User: The target is the flagellar protein FlgN from Paenibacillus.

Target sequence: MSLLQVTHAMGQLVELHEQFINVGEEKKQAIMSNDIGIITQCVAKEMQLVKKVNTVEEQRVNGVYSFLQEKGIRSQLNLTITEMTRLVFDPEERNQLVALQTTLYDRLTQLKELNAINKDLIEQSLTFIDYSMNLIINQPEDHMIYQDPSKQKLDIPNRSYFDSRA

Starting binder: DKSSIFDDDDELERLADRAYSRAPRLSGADSDEAEYALALAEAFMSDFYIEERVERFLRELDFE

This is the structural model for those sequences.
Amino acid sequence: MSLLQVTHAMGQLVELHEQFINVGEEKKQAIMSNDIGIITQCVAKEMQLVKKVNTVEEQRVNGVYSFLQEKGIRSQLNLTITEMTRLVFDPEERNQLVALQTTLYDRLTQLKELNAINKDLIEQSLTFIDYSMNLIINQPEDHMIYQDPSKQKLDIPNRSYFDSRA
Amino acid sequence: DKSSIFDDDDELERLADRAYSRAPRLSGADSDEAEYALALAEAFMSDFYIEERVERFLRELDFE
């Protein structure tokens, strides 16, 4: 029955990583549309998903440990799911474990690709903002706007300077 | 807090004017850009943590 704990946890991990992908797609769209509120909501959802994944992964690892004890195996070093499948002799059980492993690998790979896209979009957006801020802060022709900036009540960290971040 | 009455108000407005005149359709105020930059930095840190977890998990699932 410890094998069932492992396969059940792996099914939950697949579902959780599908949720990660859905949130990451929503976050991508929010970054592209500059929607701060949705970006912040997606980050909060991602943190909740991380906690759920940690809990389910602990259950999977405990299931693997119990399975190995039932087989009389004492080594716990670096056991992978592939190594576990070699210890599952019933073909249907082994095929189920391999299918779950393959599906989870596919979801993790999809999430990795989406994360890379999102990270690149964020870096490009931050670079643009930083470049815009540099042009503003480091402007030598201040006299061009002599005295009458448009009074929009802008709230930027003051000029302290130019330097603050470079 | 949109009521700004500080002395640094002039500097902030000069910064906004330069952004407005140079970036052709900046549609945000400077504080809006700062809020957006913060949200993006948080999203970047979240993506960075997720990437580290995914990479570790892919190694643990290693199949041959």
């Amino acid at each position: 029955m410890s094998l069932l704990q492992v396969t059940h946890a792996m099914g939950q991990l697949v579902e959780l990583h599908e949720q990660f992908i859905n949130v990451g797609e929503e976050k991508k769209q929010a970054i592209m549309s500059n929607d701060i509120g949705i970006i912040t909501q997606c980050v909060a959802k991602e943190m909740q998903l991380v906690k759920k994944v940690n809990t389910v992964e602990e259950q999977r690892v405990n299931g693997v440990y119990s399975f190995l004890q039932e087989k009389g195996i004492r080594s716990q070093l670096n056991l992978t799911i592939t190594e576990m499948t070699r210890l599952v002799f019933d073909p249907e059980e082994r095929n189920q474990l391999v299918a779950l492993q393959t599906t989870l690998y596919d979801r993790l790979t999809q999430l990795k690709e989406l994360n890379a896209i999102n990270k690149d979009l964020i870096e490009q957006s931050l670079t643009f903002i930083d470049y815009s801020m540099n042009l503003i802060i480091n402007q030598p022709e201040d006299h061009m706007i002599y005295q009458d900036p448009s009074k929009q009540k802008l709230d930027i960290p003051n000029r302290s300077y130019f330097d603050s971040r470079a | 807090d949109k009521s700004s009455i500080f002395d640094d108000d002039d500097e902030l407005e000069r910064l906004a004017d330069r952004a407005y005149s140079r970036a052709p359709r900046l549609s945000g105020a400077d504080s809006d850009e700062a809020e957006y930059a913060l949200a993006l930095a948080e999203a970047f840190m979240s993506d960075f943590y997720i990437e580290e977890r995914v990479e570790r998990f892919l190694r643990e699932l290693d199949f041959e």

All structures and binding changes here are computed, not measured in a laboratory.

Evaluate the effect of A29->E + Y36->L + V54->I + F63->V on affinity. Binder Y36 hydrogen-bonds to target I31 and N34, V54 touches target L108, L111 and K112, and F63 meets target Y105.

Model: Predicted affinity increases, making this design the reference. The pose shifts, and L36 stays against target I36 and I129 without the hydrogen bonds. I54 and V63 keep those neighbors, while E29 makes no lasting contact. The larger I54 may fill its greasy site better, but no substitution is isolated.

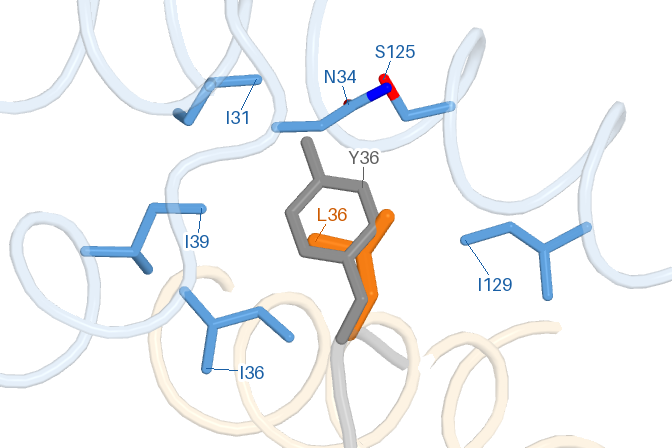
Y36->L near target N34, I36 and I129, with the old side chain gray, the new one orange and target residues blue. Throughout, dashed lines are the polar contacts of just the one model drawn; the discussion ignores those that don't recur across predictions.

User: What does Y20->F + E55->A + L58->V do to binding? Y20 touches target F162, E55 pairs with target K112, and L58 rests on target Y105 and L108.

Model: It leaves predicted binding unchanged. F20 and A55 lose their contacts, while V58 keeps both partners, so the salt bridge to K112 seems dispensable.

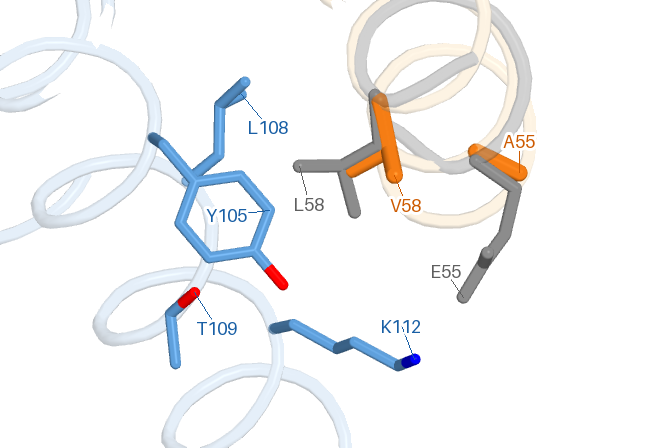
L58->V and E55->A beside target Y105, L108 and K112.

User: Is the binder worse than the reference after E13->L + E51->T + E55->D + D62->G? E13 has no steady partner, E51 and E55 pair with target K119 and K112, and D62 touches target T80 and T82.

Model: No, it is predicted to bind about the same. T51 trades its salt bridge for a hydrogen bond to target N115, and D55 keeps K112. G62 still bonds to T82 through its backbone, which needs no side chain.

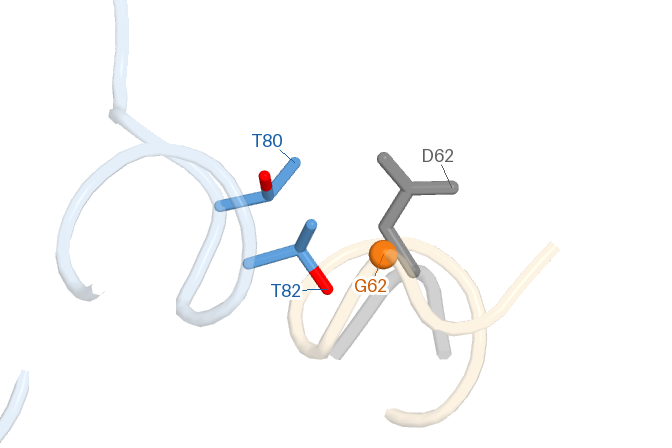
D62->G beside target T80 and T82.

User: Does S46->G + E51->Q + E60->R improve complementarity? S46 hydrogen-bonds to target E46, E51 pairs with target K119, and E60 pairs with target R60 near target E57.

Model: No, predicted binding worsens. Q51 bonds to target N115, G46 loses its partner, and binder R60 pairs with E57 but faces the target's arginine. That repulsion, or glycine loosening the helix, may be responsible.

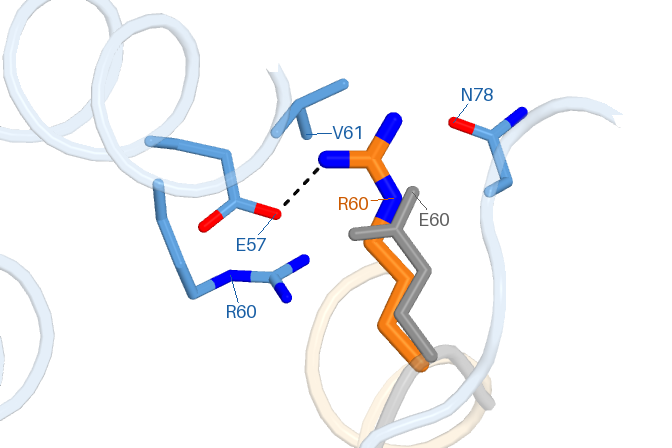
E60->R near target E57 and R60.

User: Say we introduce R18->D + L26->W + D47->E. R18 pairs with target D130, L26 touches target M133, and D47 pairs with target K27. Gain, loss or no real change?

Model: No real change is predicted. In a shifted pose, E47 keeps its salt bridge and D18 does not. W26 also reaches target L126 and D130, possibly compensating.

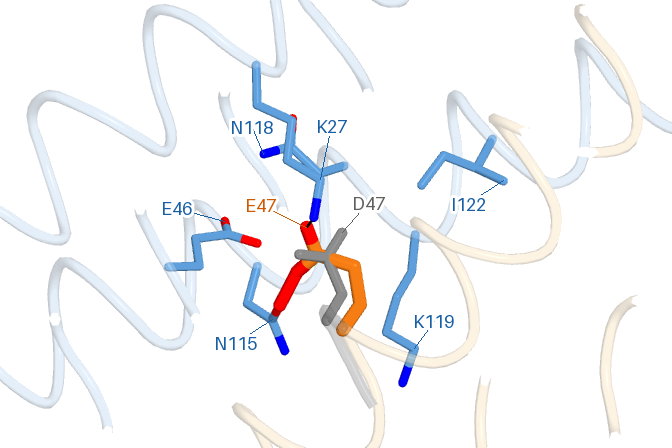
D47->E among target K27, N115 and K119.

User: How does L40->D + S46->N + R53->K affect affinity? L40 nestles among target I31, I122, S125 and L126, while S46 and R53 hydrogen-bond to target E46 and N54.

Model: Predicted affinity decreases. N46 and K53 preserve those bonds, whereas D40 loses I31 and bonds to S125. Burying a charge among hydrophobic residues is the likeliest cost.

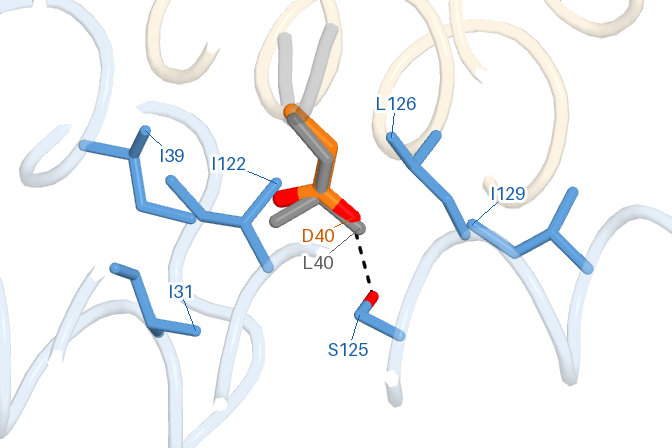
L40->D among target I31, I122, S125 and L126.

User: Explain what L15->I + A43->V + E55->D does. L15 lies on target L126, T127 and D130, A43 grazes target K27, V43 and I122, and E55 pairs with target K112.

Model: It impairs predicted binding. D55 keeps its bridge, I15 loses T127, and binder V43 presses closer to those three neighbors, while binder S46 loses its hydrogen bond. Since D55 was tolerated earlier, crowding or helix strain from the two beta-branched residues seems more likely.

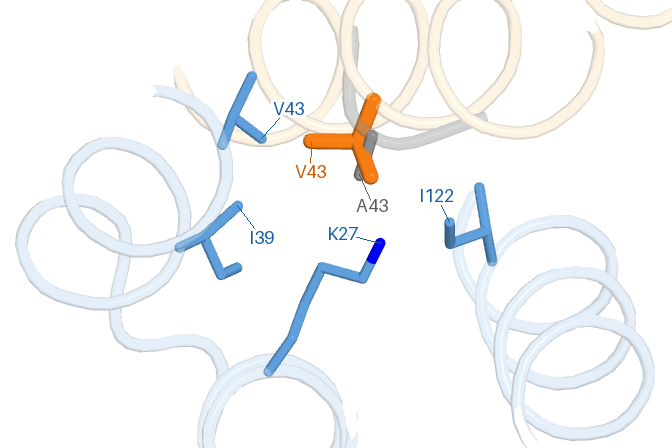
A43->V beside target K27, V43 and I122.

User: Does R25->I + F44->H + D47->A + L61->R make a worse binder? R25 brushes target I137, F44 touches target K119 and I122, D47 pairs with target K27, and L61 sits against target I81, L104 and Y105.

Model: No, predicted binding is similar. The pose shifts and H44 bonds to target E123, but A47 loses the salt bridge and I25 and R61 make little or no contact. The contacts don't explain this tolerance.

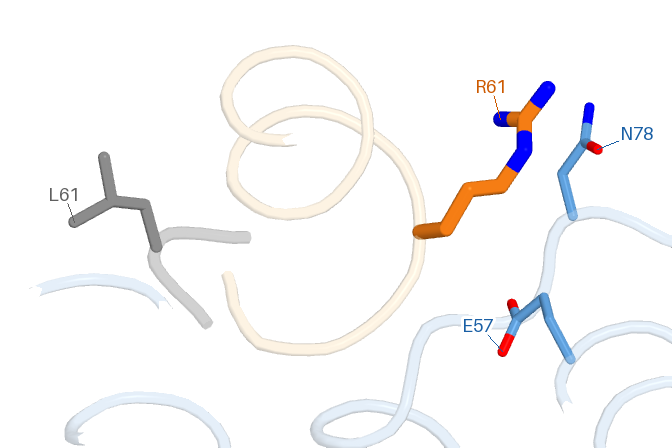
L61->R near target E57 and N78, with the old binder laid onto the new pose.

User: Is complementarity better with R22->H + A37->G + I54->K? R22 pairs with target D130, A37 touches target I129, and I54 sits against target L108, L111 and K112.

Model: No, predicted binding is far worse, with no reliable pose to read contacts from. Plausibly, K54 puts a charge between leucines and beside another lysine, while G37 may weaken the helix.

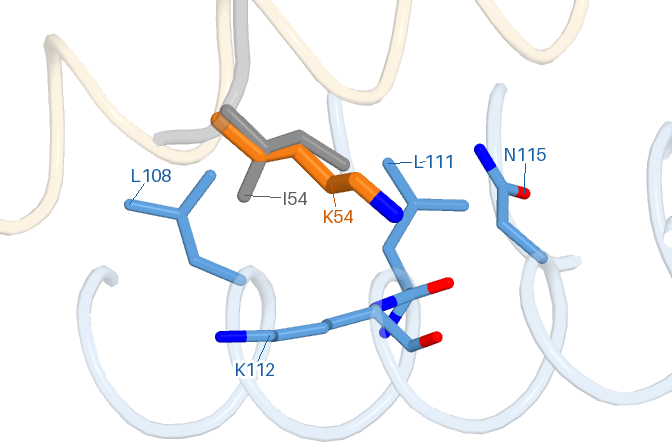
I54->K near target L108, L111 and K112.

User: Gain, loss or no real change from R53->M + F57->N + L61->T? R53 bonds to target N54, F57 spans target L13, H17, E57, L104 and L108, and L61 touches target I81, L104 and Y105.

Model: No real change is expected. N57 retains only L108, and T61 keeps I81 and Y105. M53 settles on target F20, V50 and V53, perhaps offsetting the lost packing.

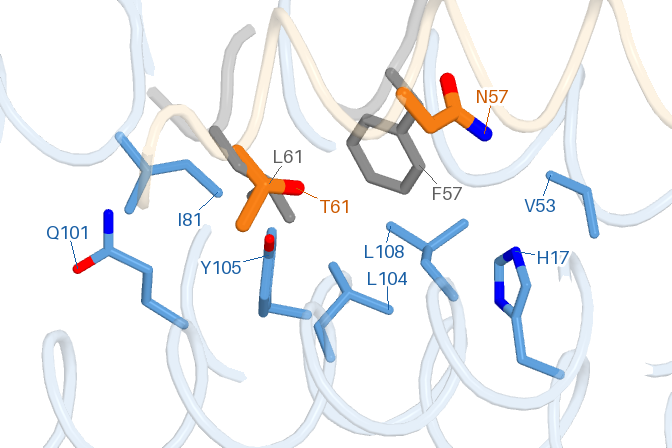
L61->T and F57->N near target I81, Y105 and L108.

User: Evaluate L12->Q + R22->V + L58->Q. L12 touches target K119, I122 and E123, R22 pairs with target D130, and L58 rests on target Y105 and L108.

Model: There is no discernible effect on predicted affinity. Q12 disengages, while Q58 keeps its packing and bonds to target T109. V22 makes only faint contact, but binder R25 takes over D130, which may compensate.

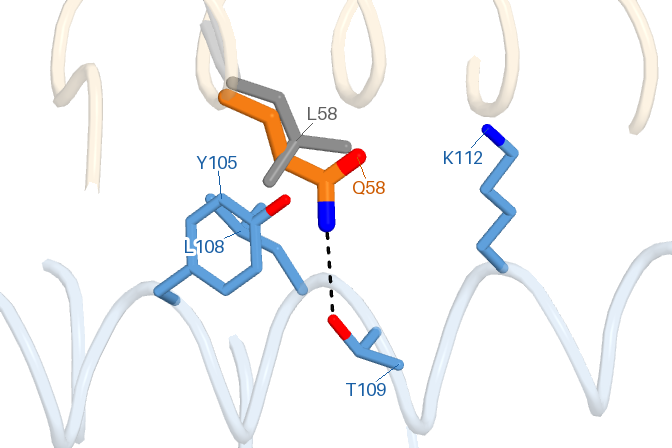
L58->Q beside target Y105, L108 and T109.

User: What happens with Y20->I + S21->K + L36->Y? Y20 touches target F162, S21 has no stable contact, and L36 meets target N34, I36 and I129.

Model: Predicted binding is unchanged. I20 and K21 stay clear of the target, and Y36 regains its bond to N34. Either leucine or tyrosine apparently covers this patch adequately.

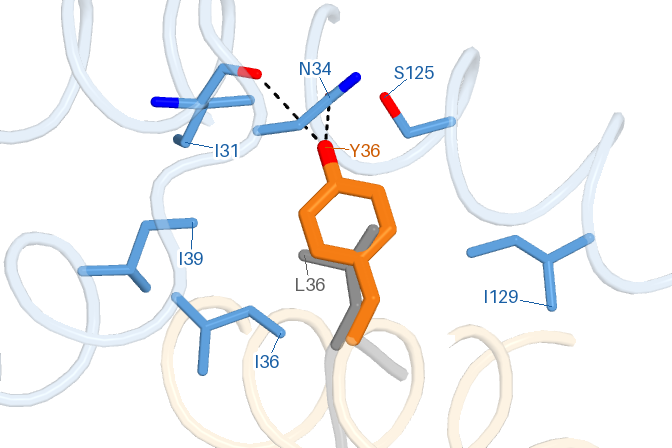
L36->Y beside target N34, I36 and I129.

User: Is the binder worse after R22->G + E42->T + F44->Y? R22 contacts target D130, M133, N134 and I137, E42 skims target V43, and F44 touches target K119 and I122.

Model: No, it is predicted to bind comparably. G22 loses every contact, T42 remains marginal, and Y44 adds a hydrogen bond to target E123. R22 thus looks inessential, pointing to positions 37 or 54 for the earlier collapse.

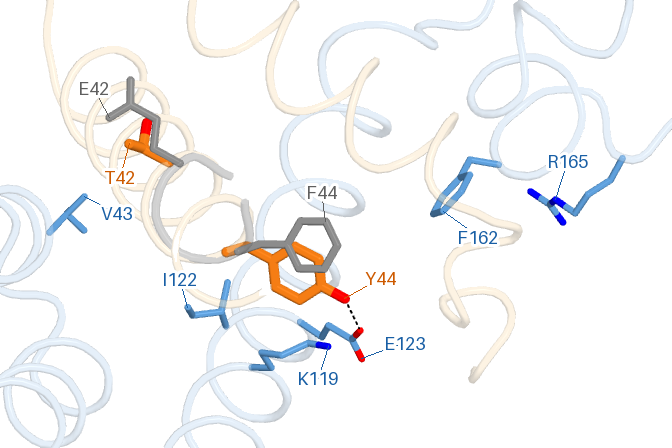
F44->Y and E42->T near target V43, I122 and E123.

User: Does D8->E + L40->V + D47->E improve the fit? D8 grazes target E123, L40 contacts target I31, I122, S125 and L126, and D47 pairs with target K27.

Model: No, modelled binding holds steady. E8 has no lasting partner, E47 keeps K27, and V40 touches target I122, L126 and I129. Unlike aspartate, valine keeps this site nonpolar, which may explain the tolerance.

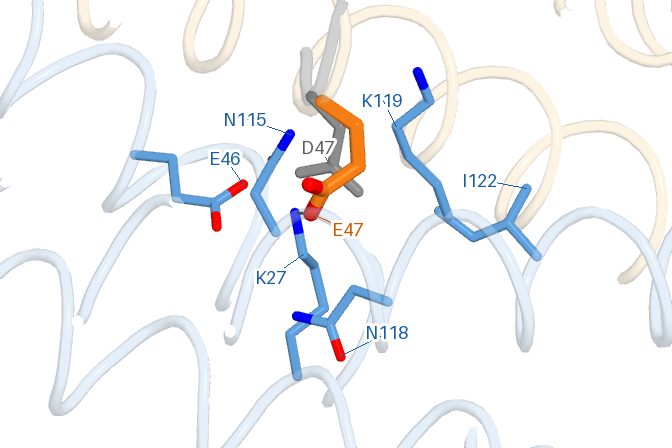
D47->E near target K27, N118 and I122.

User: Suppose we make G28->H + S31->P + E35->A. G28 and S31 have no steady target contact, and E35 just brushes target I36. Gain, loss or neither?

Model: A predicted gain, and this becomes the reference. The substituted residues add no contacts, but binder L26 and E29 now reach target I136. The effect may be indirect, with P31 and A35 steadying the start of the second helix.

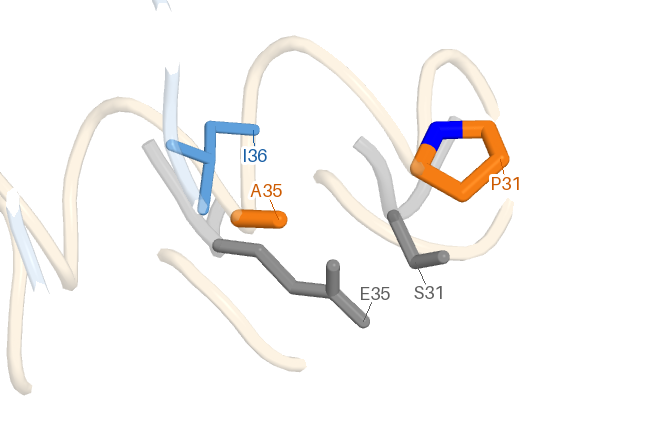
E35->A and S31->P with target I36.

User: Evaluate the effect of E33->L + A43->S + F57->I. E33 touches target I129, A43 lightly meets target K27, and F57 spans target L13, H17, E57, L104 and L108.

Model: Predicted affinity increases, so these substitutions are carried forward. L33 gives I129 a nonpolar partner, and S43, smaller than the earlier valine, hydrogen-bonds to K27. I57 keeps only L108, while binder I50 gains target L111. The first two suggest better-matched chemistry, though credit cannot be divided.

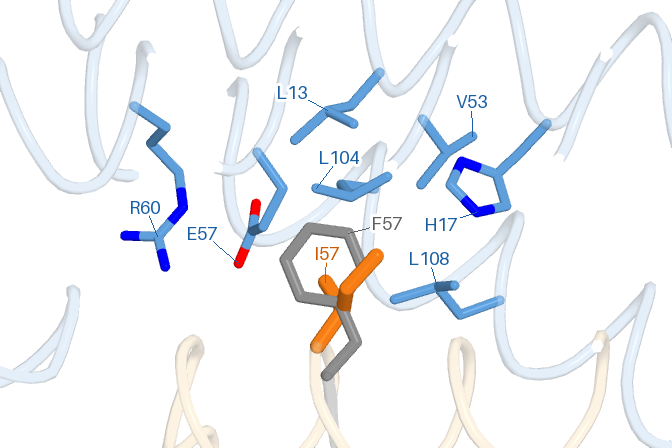
F57->I near target H17, L104 and L108.

User: Which design is best overall, and what does this target want?

Model: The last one, with a confidently modelled interface and far better predicted binding than the start.

Final binder: DKSSIFDDDDELERLADRAYSRAPRLSHEDPDLAALALALAESFMSDFYIEERIERILRELDVE

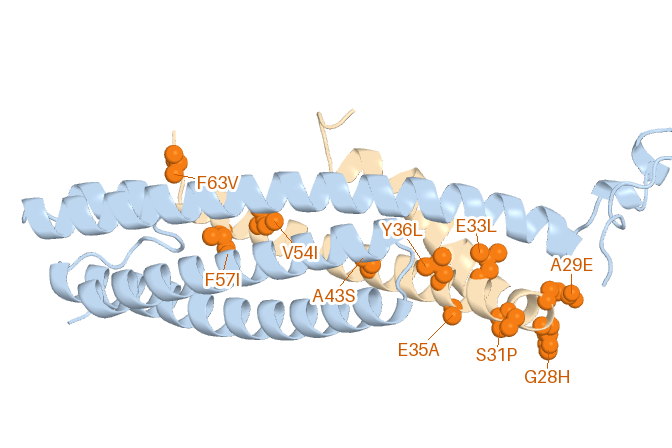
The final complex, with the target pale blue, the binder pale orange and side chains that differ from the start as orange spheres.

The predictions favor a hydrophobic stripe along the binder's second helix. L33, L36 and A37 cover target I129, L40 meets target I31, I122 and L126, and I50 and I54 meet target L111. I57, L58 and L61 continue toward target L108 and Y105, though these three tolerate polar replacements. On the first helix, L15 and L26 cover target L126 and M133.

Polar partners complete the fit: a small serine at binder 43 for target K27, a hydrogen-bonding residue at 46 for target E46, and glutamate at 60 for target R60. The salt bridges from binder 18, 47, 51 and 55 appear expendable.

Although every substitution was assessed alongside others, the predictions chiefly disfavor charges at binder 40 and 54. More tentatively, they disfavor valine at 43, isoleucine at 15, arginine at 60 and glycine at 37 or 46.